# Editing a nanobody against a RelE/ParE family toxin

The target is a type II toxin-antitoxin system RelE/ParE family toxin from Streptomycetaceae.

Target sequence: MSRYRITYAPPADATLAKMTGAEIFRAAVAATIGTDPYGHGSTPVRGDRDRREATVHQAFLRYVISPSVLTVTVVRLITID

Starting nanobody, numbered sequentially along the chain: QLQLVESGGGLVQAGGSLRLSCTASGRTILMGWFRQGPGKEREFVALIVVASGETYYADSVKGRFTISRDNAKNTLYLQMNSLKSEDTAVYYCAALTPAGIGPPNGFYWGKGTRVTVSS

All structures and binding outcomes here are computed, not measured.

## Trial 1: p.Ile101Phe

What does an aromatic ring do in CDR3, the nanobody's third binding loop?

Result: The variant is a far poorer predicted binder, so the start remains the template, the design that receives the next edits. Ile101 has no consistent target contact, and with phenylalanine the nanobody cannot be placed reliably. The loop, as it stands, may not accommodate the ring.

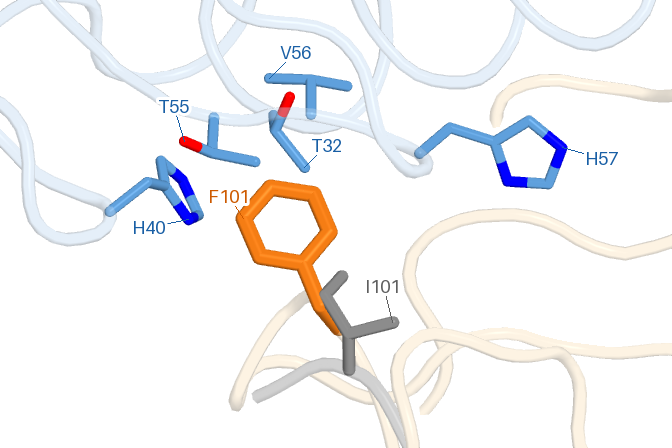
The p.Ile101Phe edit near target Thr32, His40 and Val56, with the old side chain gray, the new one orange and target residues blue. Only one of the repeated predictions is pictured each time, with dashes for its possible hydrogen bonds; the text follows the consensus of the predictions, so the two can differ.

## Trial 2: p.Asn105Ser

How does a smaller polar residue fare further along CDR3?

Result: The modelled interface improves, and Ser105 joins the template. Asn105 makes a backbone hydrogen bond to target His57, whereas serine only grazes target His57 and Gln58. These contacts alone do not explain the gain.

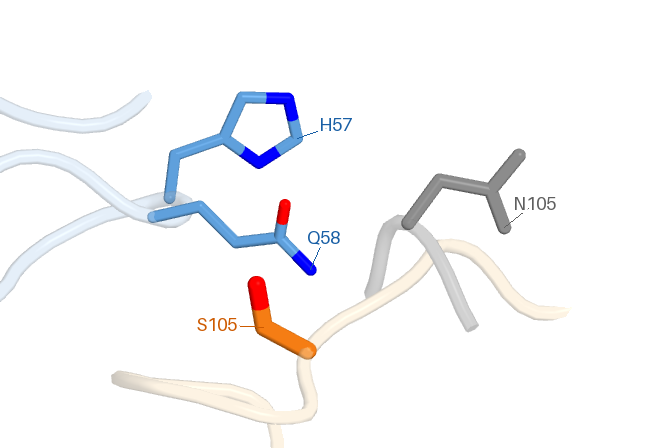
The p.Asn105Ser edit beside target His57 and Gln58, with the old binder overlaid on the new pose.

## Trial 3: p.Ala51Gly + p.Pro103Ala + p.Ser105Asn + p.Phe107Leu

What if three side chains shrink and Asn105 returns?

Result: The combination falls far behind in the prediction and is dropped. In the template, Pro103 rests against target Thr55, Phe107 meets target Ile24 and His57, and the other two positions make only light contact. The variant has no dependable binding mode, possibly through lost loop rigidity and aromatic surface.

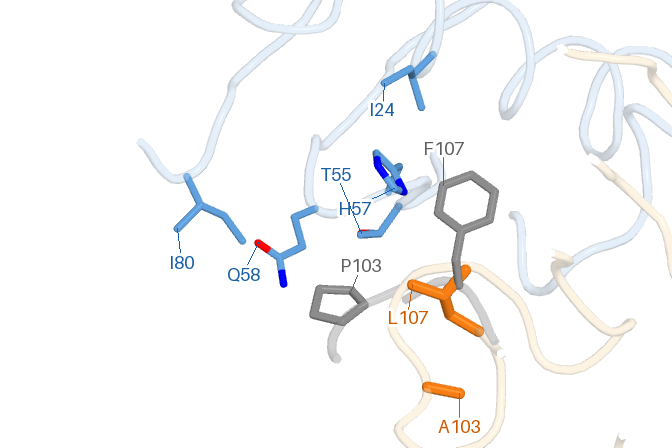
The p.Phe107Leu + p.Pro103Ala edits on the template's pose, near target Ile24, Thr55 and His57.

## Trial 4: p.Leu30Thr + p.Leu47Tyr + p.Ala51Arg + p.Leu96Val

What comes of replacing three leucines and adding a charge in CDR2?

Result: This set is predicted to be very harmful, and the template stays. Binder Leu30 and Leu47 together cover target Ile24, Ala27, Ala28 and Ala31, a nonpolar helix face well suited to leucine. No convincing complex emerges after the edits. Polar or bulkier groups may fit that face badly, but no edit is isolated.

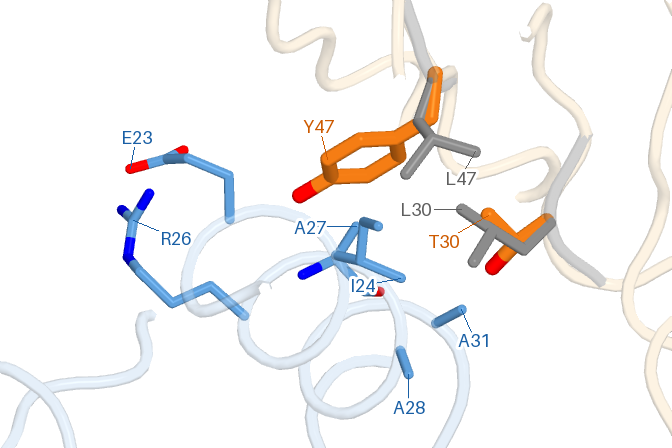
The p.Leu47Tyr + p.Leu30Thr edits on the template's pose, facing target Ile24, Ala27, Ala28 and Ala31.

## Trial 5: p.Pro103Ala

What does this proline replacement do on its own?

Result: It underperforms severely in silico, so Pro103 stays. Proline lies against target Thr55, while the alanine variant's position is uncertain. Proline restricts the backbone and may hold this version of CDR3 in shape. Its loss could be enough to account for trial 3.

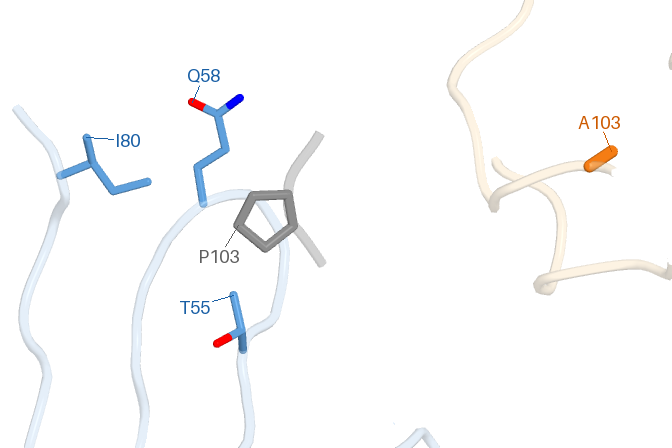
The p.Pro103Ala edit on the template's pose, with target Thr55, Gln58 and Ile80.

## Trial 6: p.Ser52Thr + p.Ile101Phe + p.Gly102Lys + p.Pro103His

What happens when three consecutive CDR3 residues change alongside one in CDR2?

Result: The variant is a better predicted binder, and all four edits enter the template. Ile101 by now touches target Thr32 and His40. Phe101 keeps both, reaches target Val56 and forms a backbone-to-backbone hydrogen bond with target His57. Lys102 settles against target Thr55, which glycine only brushed, and pairs its backbone with those of target His57 and Gln58.

His103 gives up proline's contact with target Thr55, but binder Pro104 gains one with target Gln58. Thr52, like serine, meets target Arg3. Adding Phe101 and removing Pro103 each did badly in earlier single edits, so their effects probably depend on the surrounding loop.

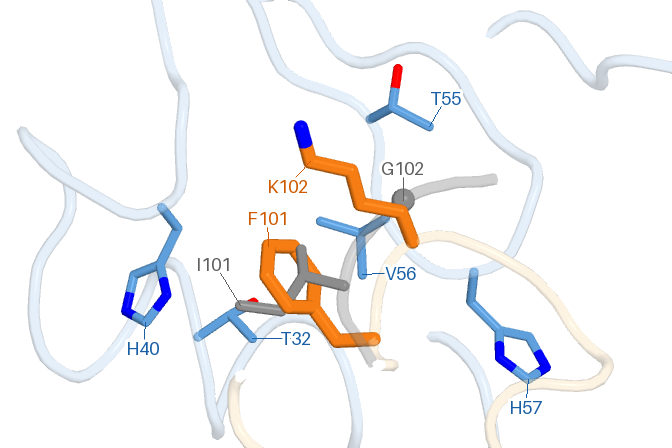
The p.Ile101Phe + p.Gly102Lys edits among target Thr32, His40, Thr55, Val56 and His57.

## Trial 7: p.Lys102Ser

How does serine compare with the new lysine?

Result: The modelled interface deteriorates, and Lys102 is retained. Serine loses both the contact with target Thr55 and the backbone bonds to target His57 and Gln58. A larger side chain may help seat the loop here.

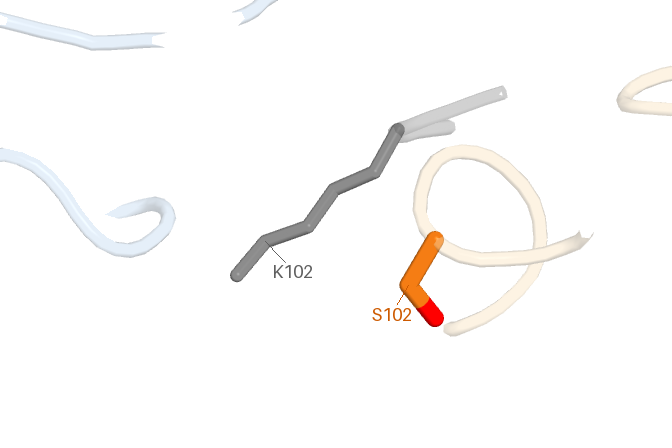
The p.Lys102Ser edit, with the old binder overlaid on the new pose and no target residue near enough to draw.

## Trial 8: p.Leu30Phe + p.Lys102Thr + p.His103Thr + p.Phe107Trp

What about two larger aromatics combined with two threonines?

Result: This is a much poorer predicted binder, leaving the template unchanged. Leu30 normally covers alanines on the target helix, and Phe107 contacts target Ile24 and His57, but the variant cannot be positioned with confidence. Crowding at either site is plausible, though the threonines may also contribute.

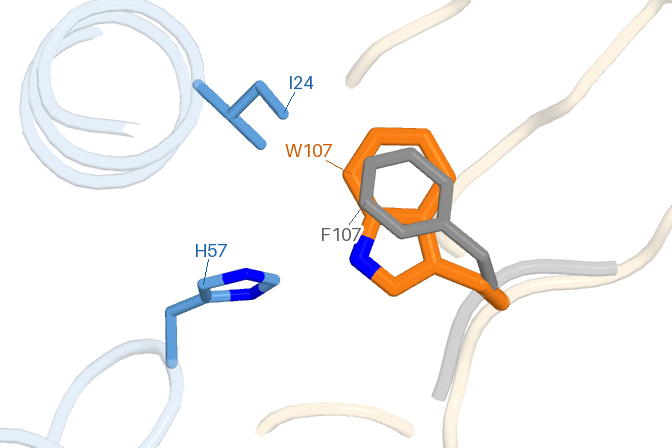
The p.Phe107Trp edit on the template's pose, beside target Ile24 and His57.

## Trial 9: p.Gly100Asn

Does giving this CDR3 glycine a side chain matter?

Result: Asn100 comes out ahead in the prediction and is carried forward. Neither residue touches the target consistently, so direct contacts offer no explanation. Asparagine allows fewer backbone conformations and might steady the loop next to Phe101.

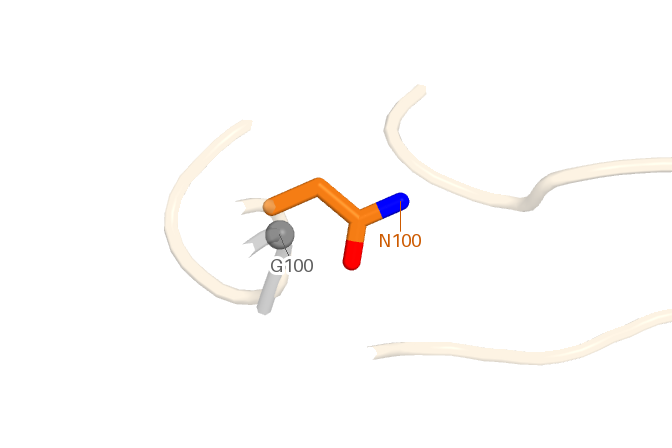
The p.Gly100Asn edit, with no target residue close enough to show.

## Trial 10: p.Ala51Ser + p.Phe101Val + p.Lys102Asn + p.His103Leu

How does another CDR3 rewrite fare, paired with a CDR2 serine?

Result: It underperforms by a wide margin in silico and is not kept. Val101 retains target Thr32 but loses His40, Val56 and the backbone bond to His57. Asn102 only skims the target, and Leu103 makes no lasting contact. Ser51 engages target Met1 more closely and Pro104 gains a backbone bond to target Gln58, apparently too little to compensate.

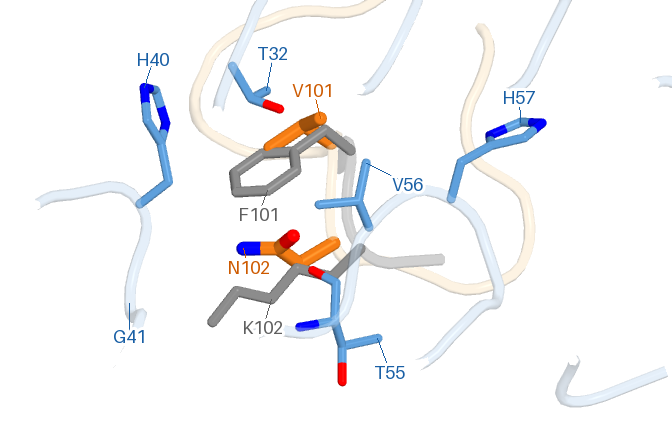
The p.Phe101Val + p.Lys102Asn edits near target Thr32, His40, Thr55 and Val56.

## Trial 11: p.Leu96Trp

What does tryptophan do near the base of CDR3?

Result: The modelled interface deteriorates sharply, so Leu96 stays. Leucine just reaches target Ala28, whereas tryptophan presses against target Ala28, Val56 and His57. However, binder Phe101 loses target Val56 and its bond to His57, and binder Lys102 loses target Thr55. The large ring seems to win its contacts by displacing more valuable ones.

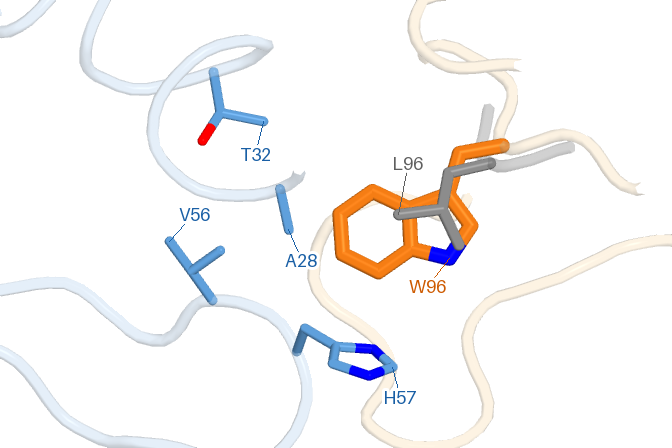
The p.Leu96Trp edit with target Ala28, Thr32, Val56 and His57.

## Trial 12: p.Phe101Ile + p.Lys102Gly + p.His103Ala + p.Phe107Ala

What if two CDR3 residues revert and two others become alanine?

Result: The prediction puts this variant far behind, and the template holds. The edits remove the rings that meet target Val56 and Ile24, along with the lysine against target Thr55. No reliable arrangement remains, probably because so much contact surface disappears at once.

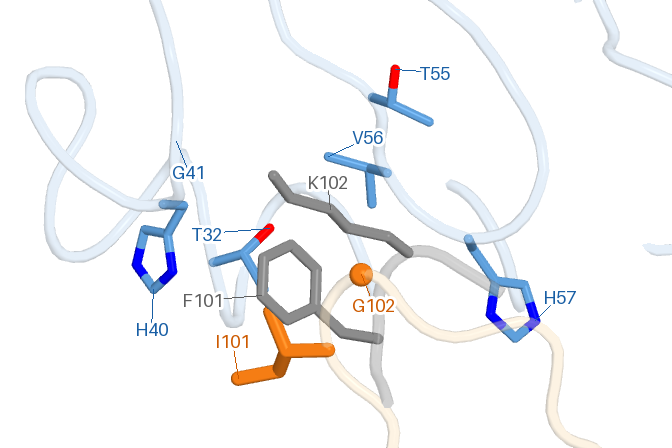
The p.Phe101Ile + p.Lys102Gly edits near target Thr32, His40, Thr55 and His57.

## Trial 13: p.Phe101Tyr

How does adding a hydroxyl to the ring play out?

Result: Tyrosine gives a poorer predicted binder and is set aside. It keeps phenylalanine's contacts and adds a hydrogen bond to the backbone of target His40, so the contacts do not explain the decline. Stripping water from the hydroxyl may cost more than the bond repays.

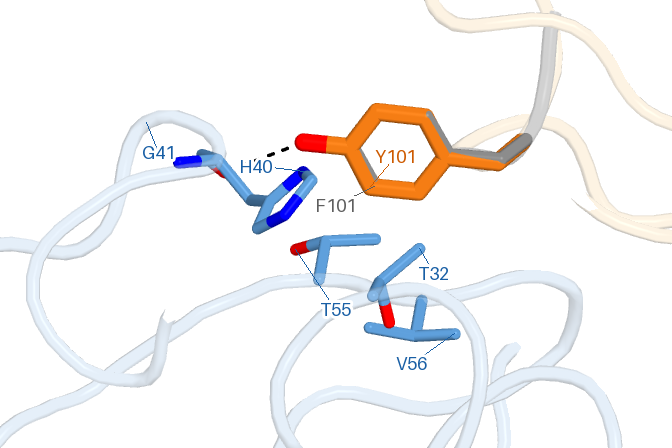
The p.Phe101Tyr edit beside target Thr32, His40, Gly41 and Val56.

## Trial 14: p.Phe101Met

Can a flexible nonpolar chain stand in for the ring?

Result: The edit is predicted to be harmful, and Phe101 remains. Methionine preserves the contacts with target Thr32 and His40 and the backbone bond to His57, but misses Val56. A broad, flat ring probably fills this site more completely.

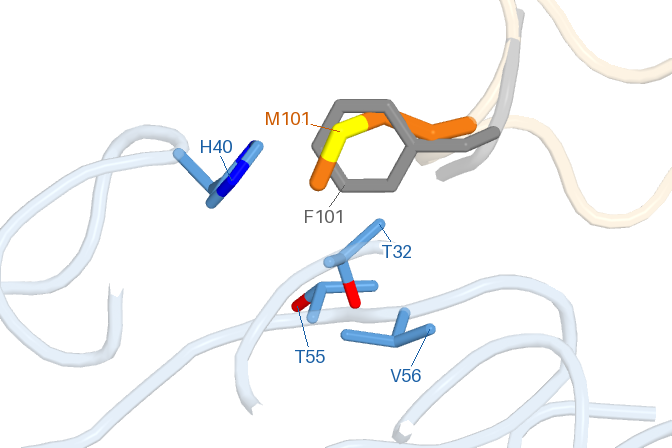
The p.Phe101Met edit with target Thr32, His40, Thr55 and Val56.

## Trial 15: p.Lys102Thr

What changes with a short, branched, neutral residue here?

Result: The swap is predicted to be harmless but no real advance, so the template keeps lysine. Both residues lie against target Thr55, and lysine's earlier backbone bonds are already absent in this template. Read alongside the serine trial, this suggests that packing matters more than positive charge.

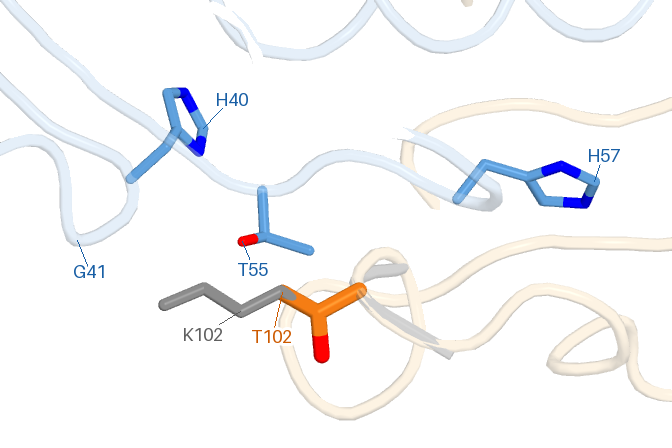
The p.Lys102Thr edit near target His40, Gly41, Thr55 and His57.

## Trial 16: p.Leu47Asn

How does a polar residue of similar size fare at the edge of CDR2?

Result: Asparagine underperforms heavily in silico, and Leu47 is kept. Leucine covers target Ile24 and Ala27, while the variant finds no well-defined placement. Those nonpolar side chains offer an amide no hydrogen-bond partner, which likely explains the loss.

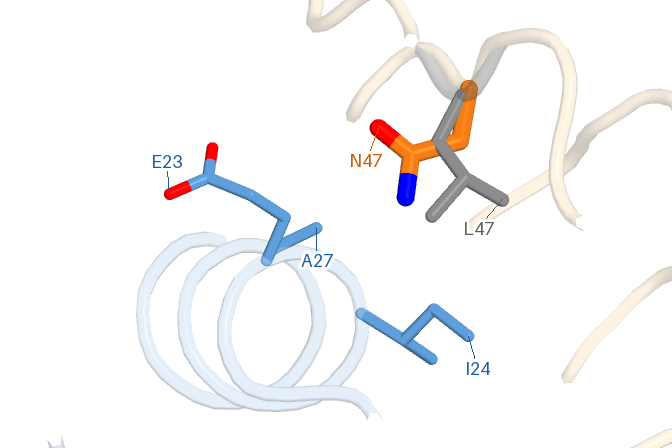
The p.Leu47Asn edit on the template's pose, facing target Glu23, Ile24 and Ala27.

## The final design

The best design is the template from trial 9, carrying p.Ser52Thr + p.Gly100Asn + p.Ile101Phe + p.Gly102Lys + p.Pro103His + p.Asn105Ser. It is a far better predicted binder than the start, with a confidently modelled interface.

Final sequence: QLQLVESGGGLVQAGGSLRLSCTASGRTILMGWFRQGPGKEREFVALIVVATGETYYADSVKGRFTISRDNAKNTLYLQMNSLKSEDTAVYYCAALTPANFKHPSGFYWGKGTRVTVSS

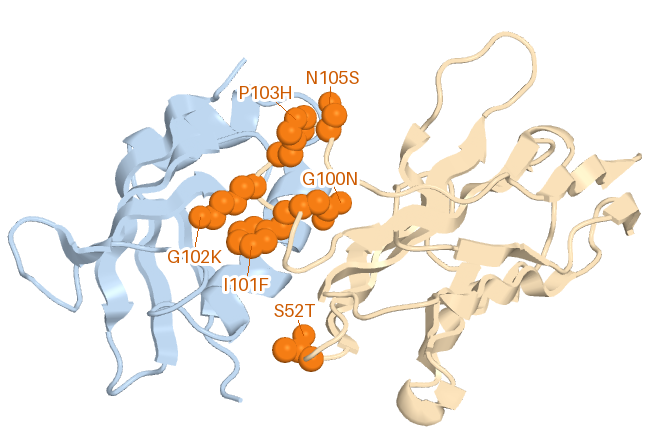
The final complex, with the target pale blue, the binder pale orange and side chains that differ from the start as orange spheres.

## What this target wants from a binder

The predictions favor nonpolar cover for the target helix from Glu23 to Ala31, supplied by binder Leu30, Phe34, Phe44, Leu47, Val49, Tyr56 and Phe107. Of these, only Leu47 is tested alone. Nearby, target Arg3 meets binder Thr52 and forms a salt bridge with binder Glu54.

In the final CDR3, they favor Phe101 over tyrosine or methionine, with its ring against target Thr32, His40 and Val56 and its backbone bonded to target His57. Binder position 102 takes lysine or threonine against target Thr55, while Pro104 engages target His57 and Gln58. Binder Asn100 and Ser105 are preferred despite little direct contact.

The predictions argue against a polar amide at binder position 47, tryptophan's bulk at 96 and serine at 102. Above all, they favor a loop whose residues fit together, since a side chain that suits one version of CDR3 can upset another.